A protein surface made of an exposed strand edge and its neighbouring helices poses an awkward chemical problem. A binder must replace the water around backbone groups, cover what little nonpolar surface there is, and accommodate scattered charges. Here that surface belongs to a dual specificity protein phosphatase family protein from unclassified Chloroflexota, and the binder is an 84-residue minibinder with three helices.

The target sequence, which may be one domain of the protein, is: MLENWGWVIEGKLAGSALPGGSGKEDEDLLFLHQQGIRAIVSLSQKSPRPDLLQKYQIMHKHLPLPDFSAPTVEQIEKLVHFIEKRIQRLEPVLIHCRAGYGRTGTILACYLVHRGMSASQAIAEIRRIRPGSIEIKEQERAVQEYARRLHVMPLEGTNW

The starting binder is: NEKEEKKKEKILKELDEKLEAQFKEYGLEELLTESVREEAYKEKKEQGDEDDVDDTVVNKVVAAALKKKEKKEKKKKKKKKKKQ

Folding the sequences together gives this model.
Amino acid sequence: MLENWGWVIEGKLAGSALPGGSGKEDEDLLFLHQQGIRAIVSLSQKSPRPDLLQKYQIMHKHLPLPDFSAPTVEQIEKLVHFIEKRIQRLEPVLIHCRAGYGRTGTILACYLVHRGMSASQAIAEIRRIRPGSIEIKEQERAVQEYARRLHVMPLEGTNW
Amino acid sequence: NEKEEKKKEKILKELDEKLEAQFKEYGLEELLTESVREEAYKEKKEQGDEDDVDDTVVNKVVAAALKKKEKKEKKKKKKKKKKQ
């Protein structure tokens, strides 16, 4: 069973632990396919097997971040761009790391900031939906820094 | 345009690094030939948005190499069985 699975935005954006982390990767990816997931963002060093991703026709963005670390603003921008493009094309996205809390929660919160929440609102909302998310102050600061970047340099072509 | 060329060079360098890392991860180093790299570059170009799908391209190329390795292993087993 895929651990720590859940929708943040129903039918569009979800989080989980590493698919196959309990040894049943094909079953976990089948489950994701059945839930409608068509793209995966992998934030851990390990990511799903390429042949299984191809089997289920799942698009992939792999940007490994060390455990208990925070992404840079530039890394956040790349990930949010990928996520937004998939969602605009009606291609639901899963974000995962190893356990699905810290790194995953950070990027999930950044996406909510992109959609118009303040950093504090986004962090609180992700922690409400996924208790234990965003594990260290550096991850909170990354969300805050991303929000500050958006106020100084608005995203081109964005309509809030 | 100089910024665009530097960006393209950086993207292709990242693609090569990802190919090398994944081929190493799955024991496929012998299969990472220049023609395989050329196919990956072509596939990346066909995707259109170079930032969004380069890991999808890597996965496609690696999956094909895994399938090729599996075929070789099956042929080896069949050949050994016939000689016994």

All structures and effects on binding described here are computed rather than measured, and may be mistaken.

The binder's third helix makes most of the contacts. Its beginning lies by target His81, Phe82 and Lys85. It then crosses the target strand from Met59 to His62 and reaches a target helix bearing Pro50, Asp51 and Gln54. Every mutation is in the binder, and each mutant is compared with the parent, the best design so far.

The first mutant combines Asp52 to Tyr, Asp55 to Tyr and Leu66 to Glu, all in helix 3. Asp52 hydrogen-bonds to target His81, rests on Phe82 and forms a salt bridge with Lys85. Asp55 lies along target His60 to His62, and Leu66 touches target Asp51. The combination is predicted to be severely damaging. No reliable binding arrangement emerges. Bulky rings and a new acid beside target Asp51 could both contribute.

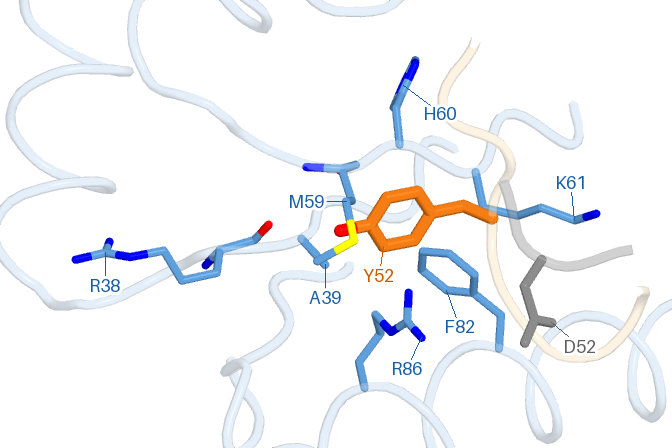
Asp52 to Tyr is overlaid on the parent's pose, with the old side chain gray, the new one orange, and target residues including Lys61, Phe82 and Arg86 blue. These views use one predicted model apiece and draw its polar contacts as dashes; only those that persist from model to model count as bonds in the text.

Asp52 to Ile alone replaces the acid that meets target His81, Phe82 and Lys85 with a branched hydrocarbon. This is predicted to be damaging. Isoleucine only grazes target Lys61 and Phe82, so it probably gives up the hydrogen bond and salt bridge for little packing in return.

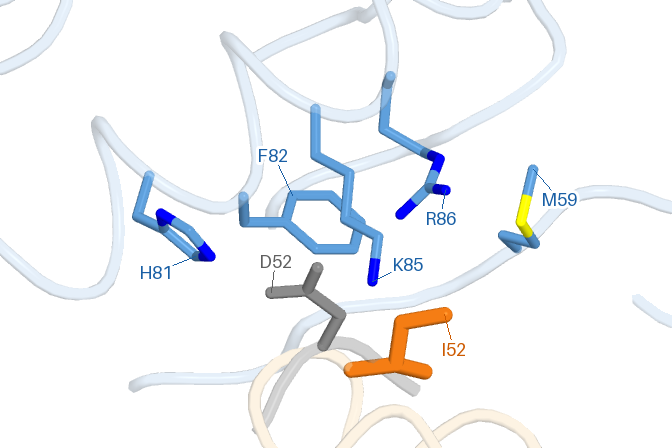
Asp52 to Ile is shown with target His81, Phe82 and Lys85.

Leu66 to Met changes the residue lying against target Asp51, farther along helix 3. The mutation is predicted to be advantageous, and this mutant becomes the parent. Methionine keeps that contact and also reaches target Pro50. Its flexible, unbranched chain may fit more easily against the nonpolar proline ring.

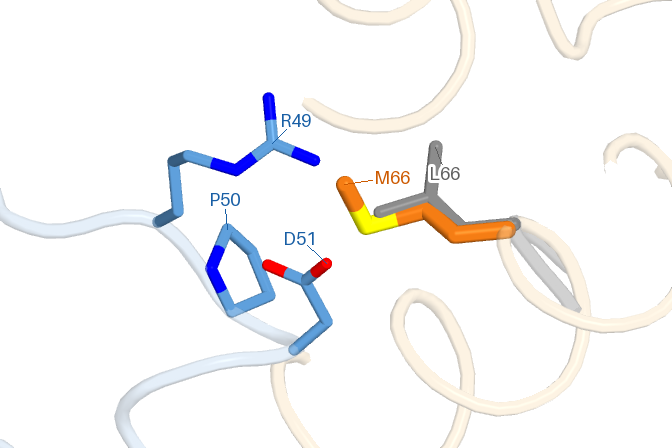
Leu66 to Met appears beside target Arg49, Pro50 and Asp51.

One helical turn back, Ala63 to Tyr enlarges a side chain that sits against target Asp51 and Gln54. The predicted effect is strongly damaging. Tyrosine touches the same two residues, so the contacts alone do not explain this. A space suited to a methyl group may accept a ring only with strain.

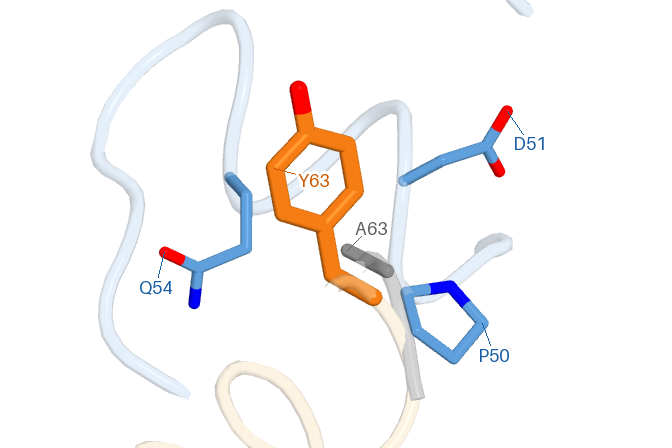
Ala63 to Tyr is drawn with target Pro50, Asp51 and Gln54.

Asp52 to Lys reverses the charge of a residue that, in this parent, rests on target Phe82. It is predicted to be severely damaging. Lysine finds no lasting partner, and binder Asp55 loses its packing along the strand. Binder Val53 and Asp54 gain strand contacts, while binder Lys18 approaches target Lys61. Repulsion from target Lys61, Lys85 and Arg86 plausibly shifts this end of the helix.

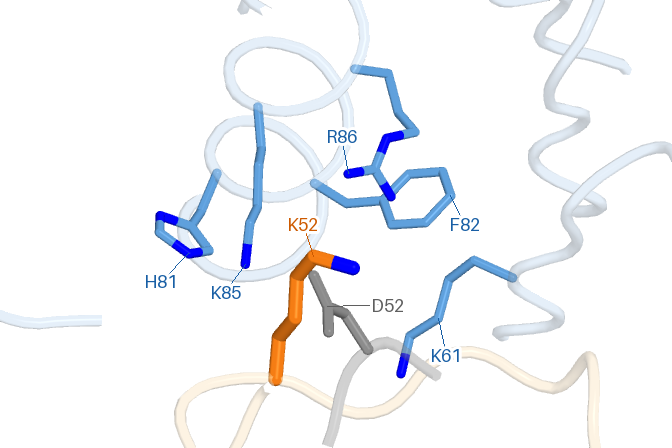
Asp52 to Lys is shown among target Lys61, Phe82, Lys85 and Arg86.

Asp52 to Arg, Asp55 to Gln and Ala63 to Gly together alter contacts with target Phe82, the strand, and the Asp51 and Gln54 pair, respectively. The prediction is for a severely damaging effect, and the binder cannot be placed with confidence. Losing two acids near basic target residues may matter, as may glycine's tendency to loosen a helix.

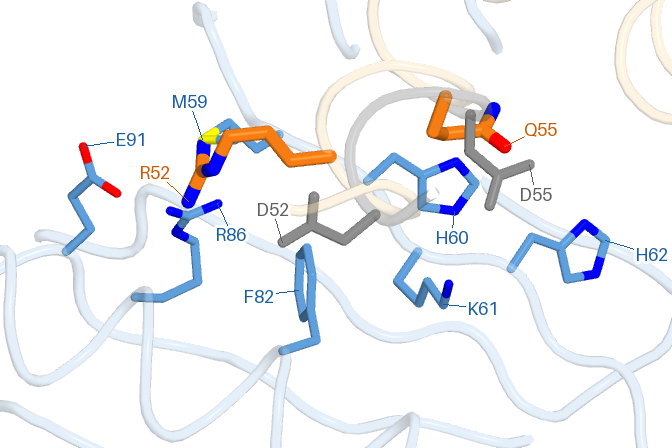
Asp55 to Gln and Asp52 to Arg are overlaid on the parent's pose near target Lys61, His62 and Phe82.

The next mutant carries Glu9 to Lys and Gln22 to Asn in helix 1, with Gln47 to Met in helix 2. Of the old residues, only Gln22 reaches the target, brushing Pro50. The set is predicted to be advantageous, and all three join Met66 in the parent. None of the new residues holds a target contact, and binder Lys18 now sits near the like charge of target Lys61. The contacts do not explain the gain, which might arise within the binder's own fold.

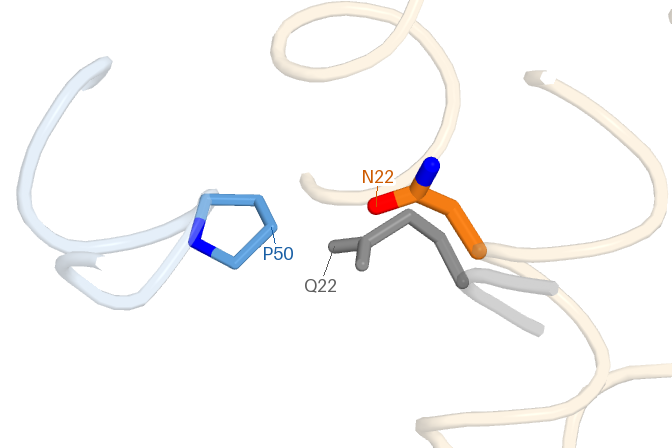
Gln22 to Asn is shown with target Pro50.

Asn59 to Ser shortens a helix 3 residue that leans on target Pro50 and hydrogen-bonds to His60. It is predicted to be tolerated, with essentially no change, and the parent stays. Serine loses the hydrogen bond and only skims target Pro50, Leu53 and Gln54, which suggests that this bond is dispensable.

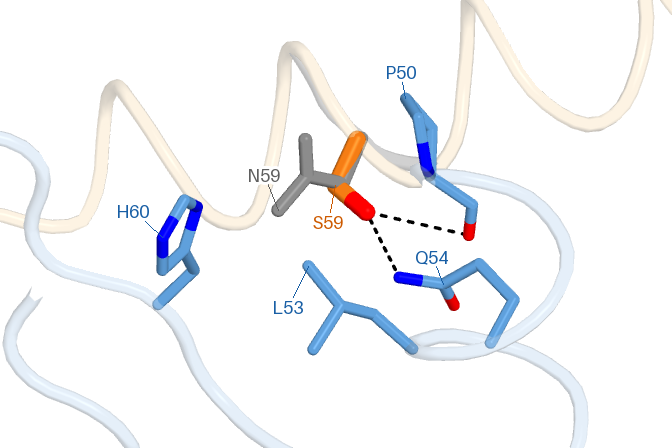
Asn59 to Ser appears with target Pro50, Leu53, Gln54 and His60.

Glu25 to Lys in helix 1 comes with two loop mutations, Glu29 to Gln and Glu50 to Asp. Only Glu50 has a steady partner, forming a salt bridge with target Lys85. Predicted to be neutral, the set is not carried forward. Asp50 keeps the bridge, and Lys25 grazes target Gln45 and Ser47. Binder Asp52 regains its contacts with target His81 and Phe82, and binder Lys18 leaves target Lys61. Extra contacts evidently need not improve a design.

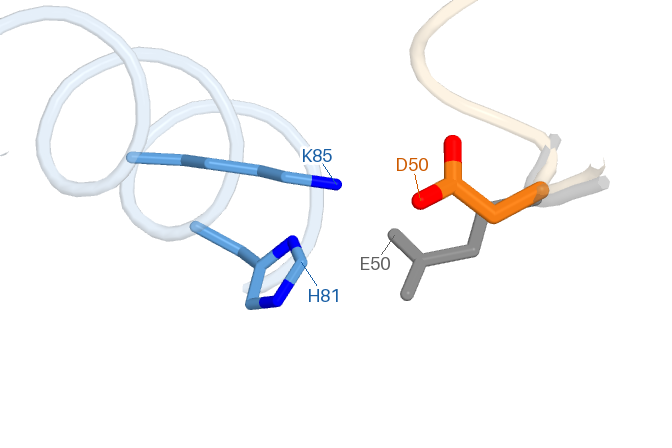
Glu50 to Asp is drawn beside target His81 and Lys85.

Tyr26 to Ala, Asp52 to Glu and Met66 to Asp are made together. In this parent, Tyr26 of helix 1 covers target Pro50, Asp52 lightly touches target Lys61 and Phe82, and Met66 rests on target Asp51. The mutations are predicted to be severely damaging, leaving no dependable model of the complex. Uncovering the proline and placing an acid beside target Asp51 are plausible costs, so the effect of Glu52 itself remains unknown.

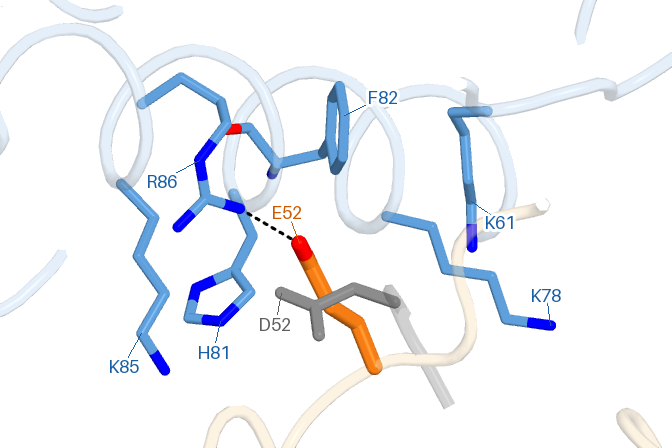
Asp52 to Glu is shown with target Lys61, His81, Phe82 and Lys85.

Gly27 to Asn adds a side chain in the loop after helix 1, at a position with no steady target contact. This single mutation is predicted to be severely damaging. The binder has no trustworthy placement, and lost contacts at this position cannot be the reason. Glycine permits tight turns, and the loop may need it to position neighbouring Tyr26.

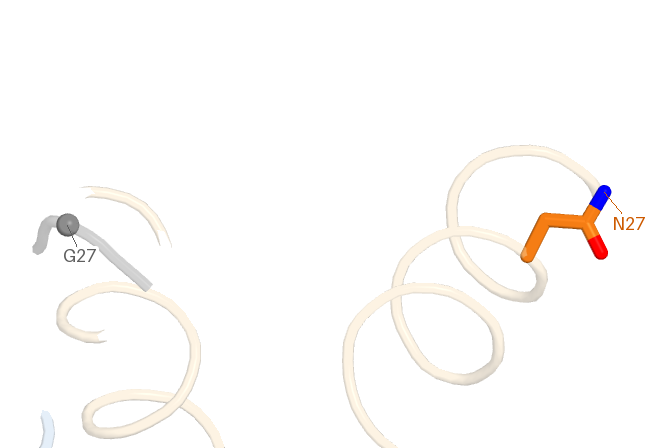
Gly27 to Asn is overlaid on the parent's pose, with no target residue near enough to draw.

Asp52 to Gly removes the side chain that brushes target Lys61 and Phe82. The computed effect is damaging. Glycine makes glancing contact with target His60 and Phe82, and binder Thr56 loses its packing on target Met59. Binder Glu50 and Asp51 gain salt bridges to target Arg86 and Lys61, respectively, but apparently cannot compensate. Aspartate may both complement the target's charge and stabilize the start of helix 3.

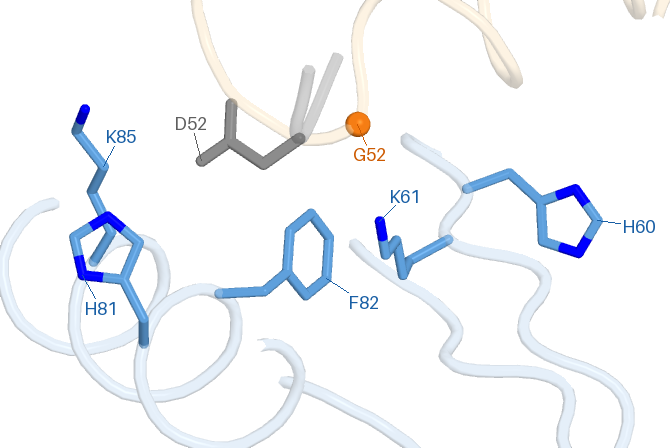
Asp52 to Gly appears near target His60, Lys61 and Phe82.

Lys18 to His, Asn59 to Phe and Lys60 to Gln span helices 1 and 3. Lys18 lies near target Lys61, Asn59 meets target Pro50 and His60, and Lys60 lies against target Gln54. Together they are predicted to be highly damaging, and no convincing complex results. Since serine is tolerated at position 59, crowding by phenylalanine seems likelier than the missing hydrogen bond, although the other mutations may contribute.

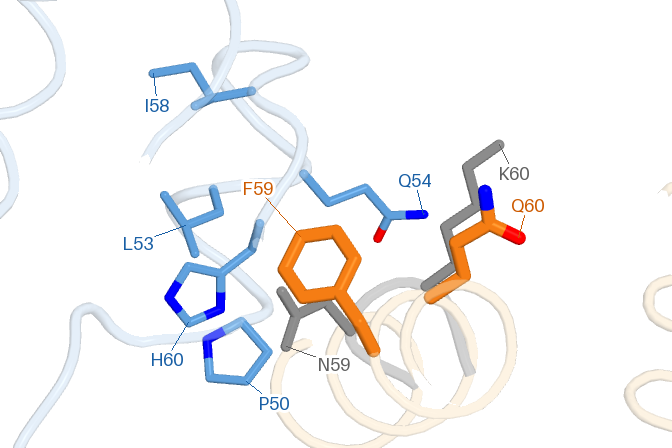
Asn59 to Phe and Lys60 to Gln are shown with target Pro50, Leu53, Gln54 and His60.

Asp55 to Glu, Asn59 to Ala and Ala63 to Lys follow one face of helix 3, where the old residues touch the target strand, Pro50, Asp51 and Gln54. A severely damaging effect is predicted, with the binder's position left uncertain. Longer side chains at 55 and 63 may hold the helix away from the surface, but this mutant isolates neither.

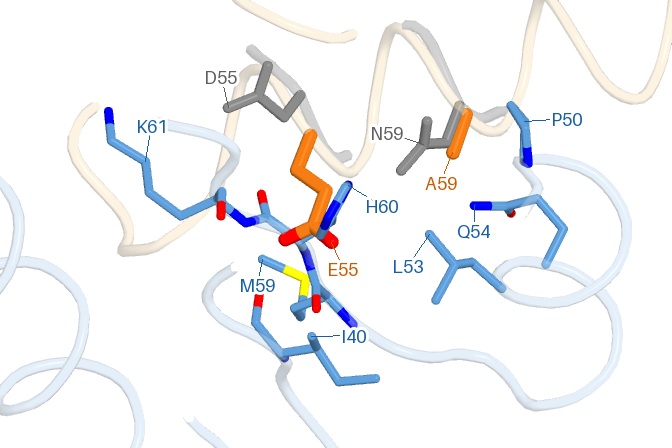
Asp55 to Glu and Asn59 to Ala are overlaid on the parent's pose near target Pro50, His60 and Lys61.

Another mutant combines Tyr26 to Arg, Lys60 to Leu and Ala63 to Tyr. Tyr26 contacts target Pro50, Lys60 contacts target Gln54, and Ala63 meets target Asp51 and Gln54. The trio is predicted to be strongly damaging. Arg26 and Tyr63 keep the same partners, but Leu60 hardly reaches target Gln54, and binder Met66 loses target Asp51. Tyr63 is a likely contributor, given its effect alone.

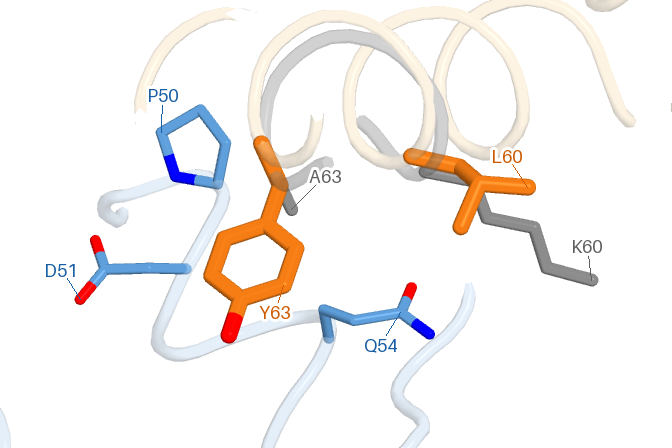
Ala63 to Tyr and Lys60 to Leu are drawn with target Pro50, Asp51 and Gln54.

Asp51 to Ile, Asp55 to Leu and Lys60 to Tyr make helix 3 more hydrophobic. Binder Asp51 has no steady partner, Asp55 hydrogen-bonds to the backbone of target His62, and Lys60 touches target Gln54. These mutations are predicted to be severely damaging, and the model settles on no reliable arrangement. One possible cause is that a leucine side chain cannot replace the bond to the strand.

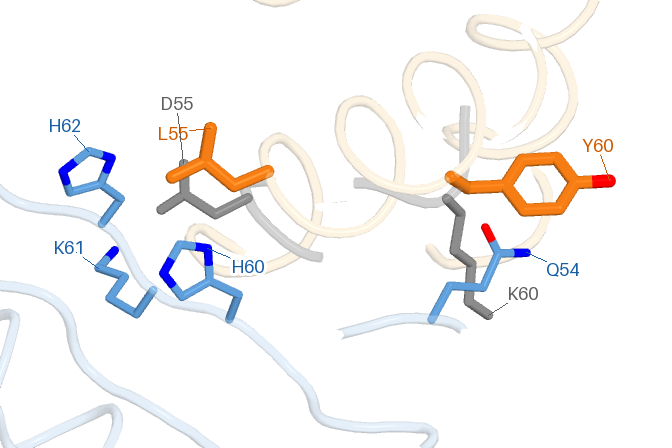
Asp55 to Leu and Lys60 to Tyr appear with target Gln54, His60, Lys61 and His62.

Glu2 to Lys, Glu50 to Asp and Asp55 to Gly change, in turn, a helix 1 residue off the interface, the salt-bridge partner of target Lys85, and the acid lying along the strand. The predicted outcome is damaging. Lys2 makes no contact, Asp50 only brushes target Lys85, and Gly55 scarcely meets target His60. Binder Asp52 gains packing on target Phe82, and Thr56 gains a backbone-to-backbone bond with target His60. Because Asp50 appears in an earlier neutral mutant, losing Asp55 is the likeliest cause.

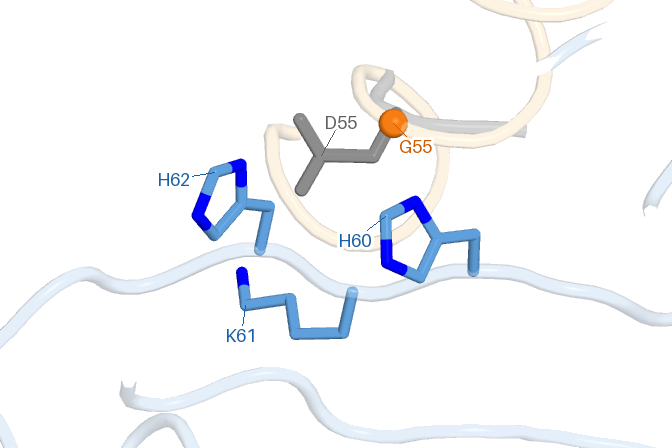
Asp55 to Gly is shown with target His60, Lys61 and His62.

Lys83 to His alters the far end of helix 3, which has no steady contact with the target. It is predicted to be tolerated, with no appreciable change, so the parent is kept. Histidine also makes no contact, as expected so far from the site.

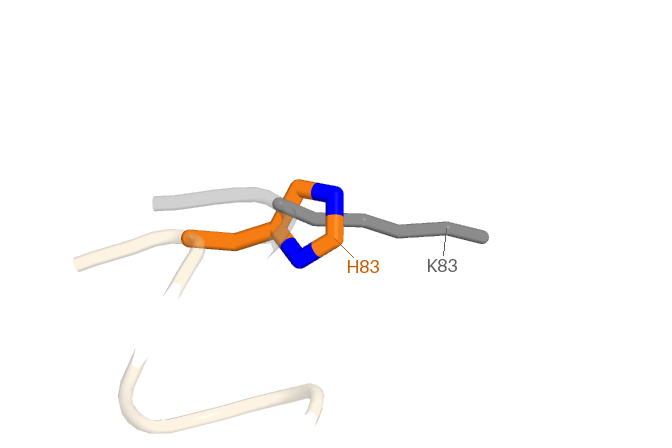
Lys83 to His is shown with the parent overlaid on the mutant's pose and no target residue near enough to draw.

The best design overall carries Leu66 to Met together with Glu9 to Lys, Gln22 to Asn and Gln47 to Met. It is predicted to improve on the start, and its interface is modelled with confidence. Its sequence is: NEKEEKKKKKILKELDEKLEANFKEYGLEELLTESVREEAYKEKKEMGDEDDVDDTVVNKVVAAAMKKKEKKEKKKKKKKKKKQ

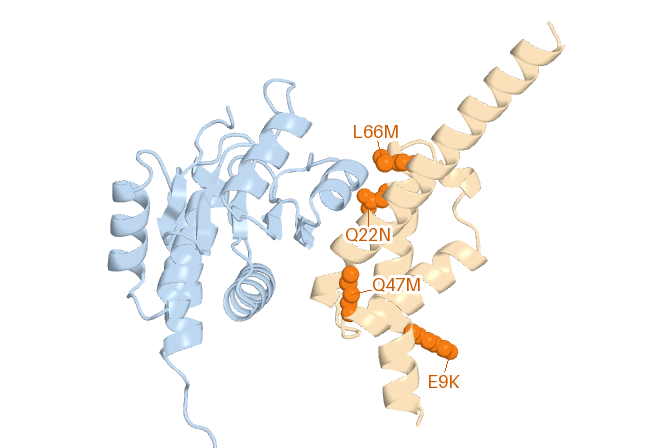
The final complex shows the target in pale blue and the binder in pale orange, with side chains that differ from the start as orange spheres.

The predictions favor a binder that lays one helix closely across the target strand. Short polar side chains suit this edge: binder Asp55 bonds to the backbone of target His62, and Thr56, never mutated here, bonds to that of target His60. Every mutant replacing Asp55 fares worse, though each also carries other mutations. Near the basic patch around target Lys85, the predictions favor aspartate at binder position 52, with an acid at 50 supplying a salt bridge.

Around target Pro50, Asp51 and Gln54, they favor a close fit. Binder Tyr26 and Val62 cover the proline, and Lys60 lies against the glutamine. Position 59 accepts asparagine or serine, 63 suits a small alanine, and 66 prefers methionine to leucine, although Met66 retains only its contact with target Asp51 in the final model. The changes to avoid, on these predictions, are removing or especially reversing the charge at binder position 52, adding bulk at 63, giving up the strand contacts of Asp55, and disturbing the loop at Gly27.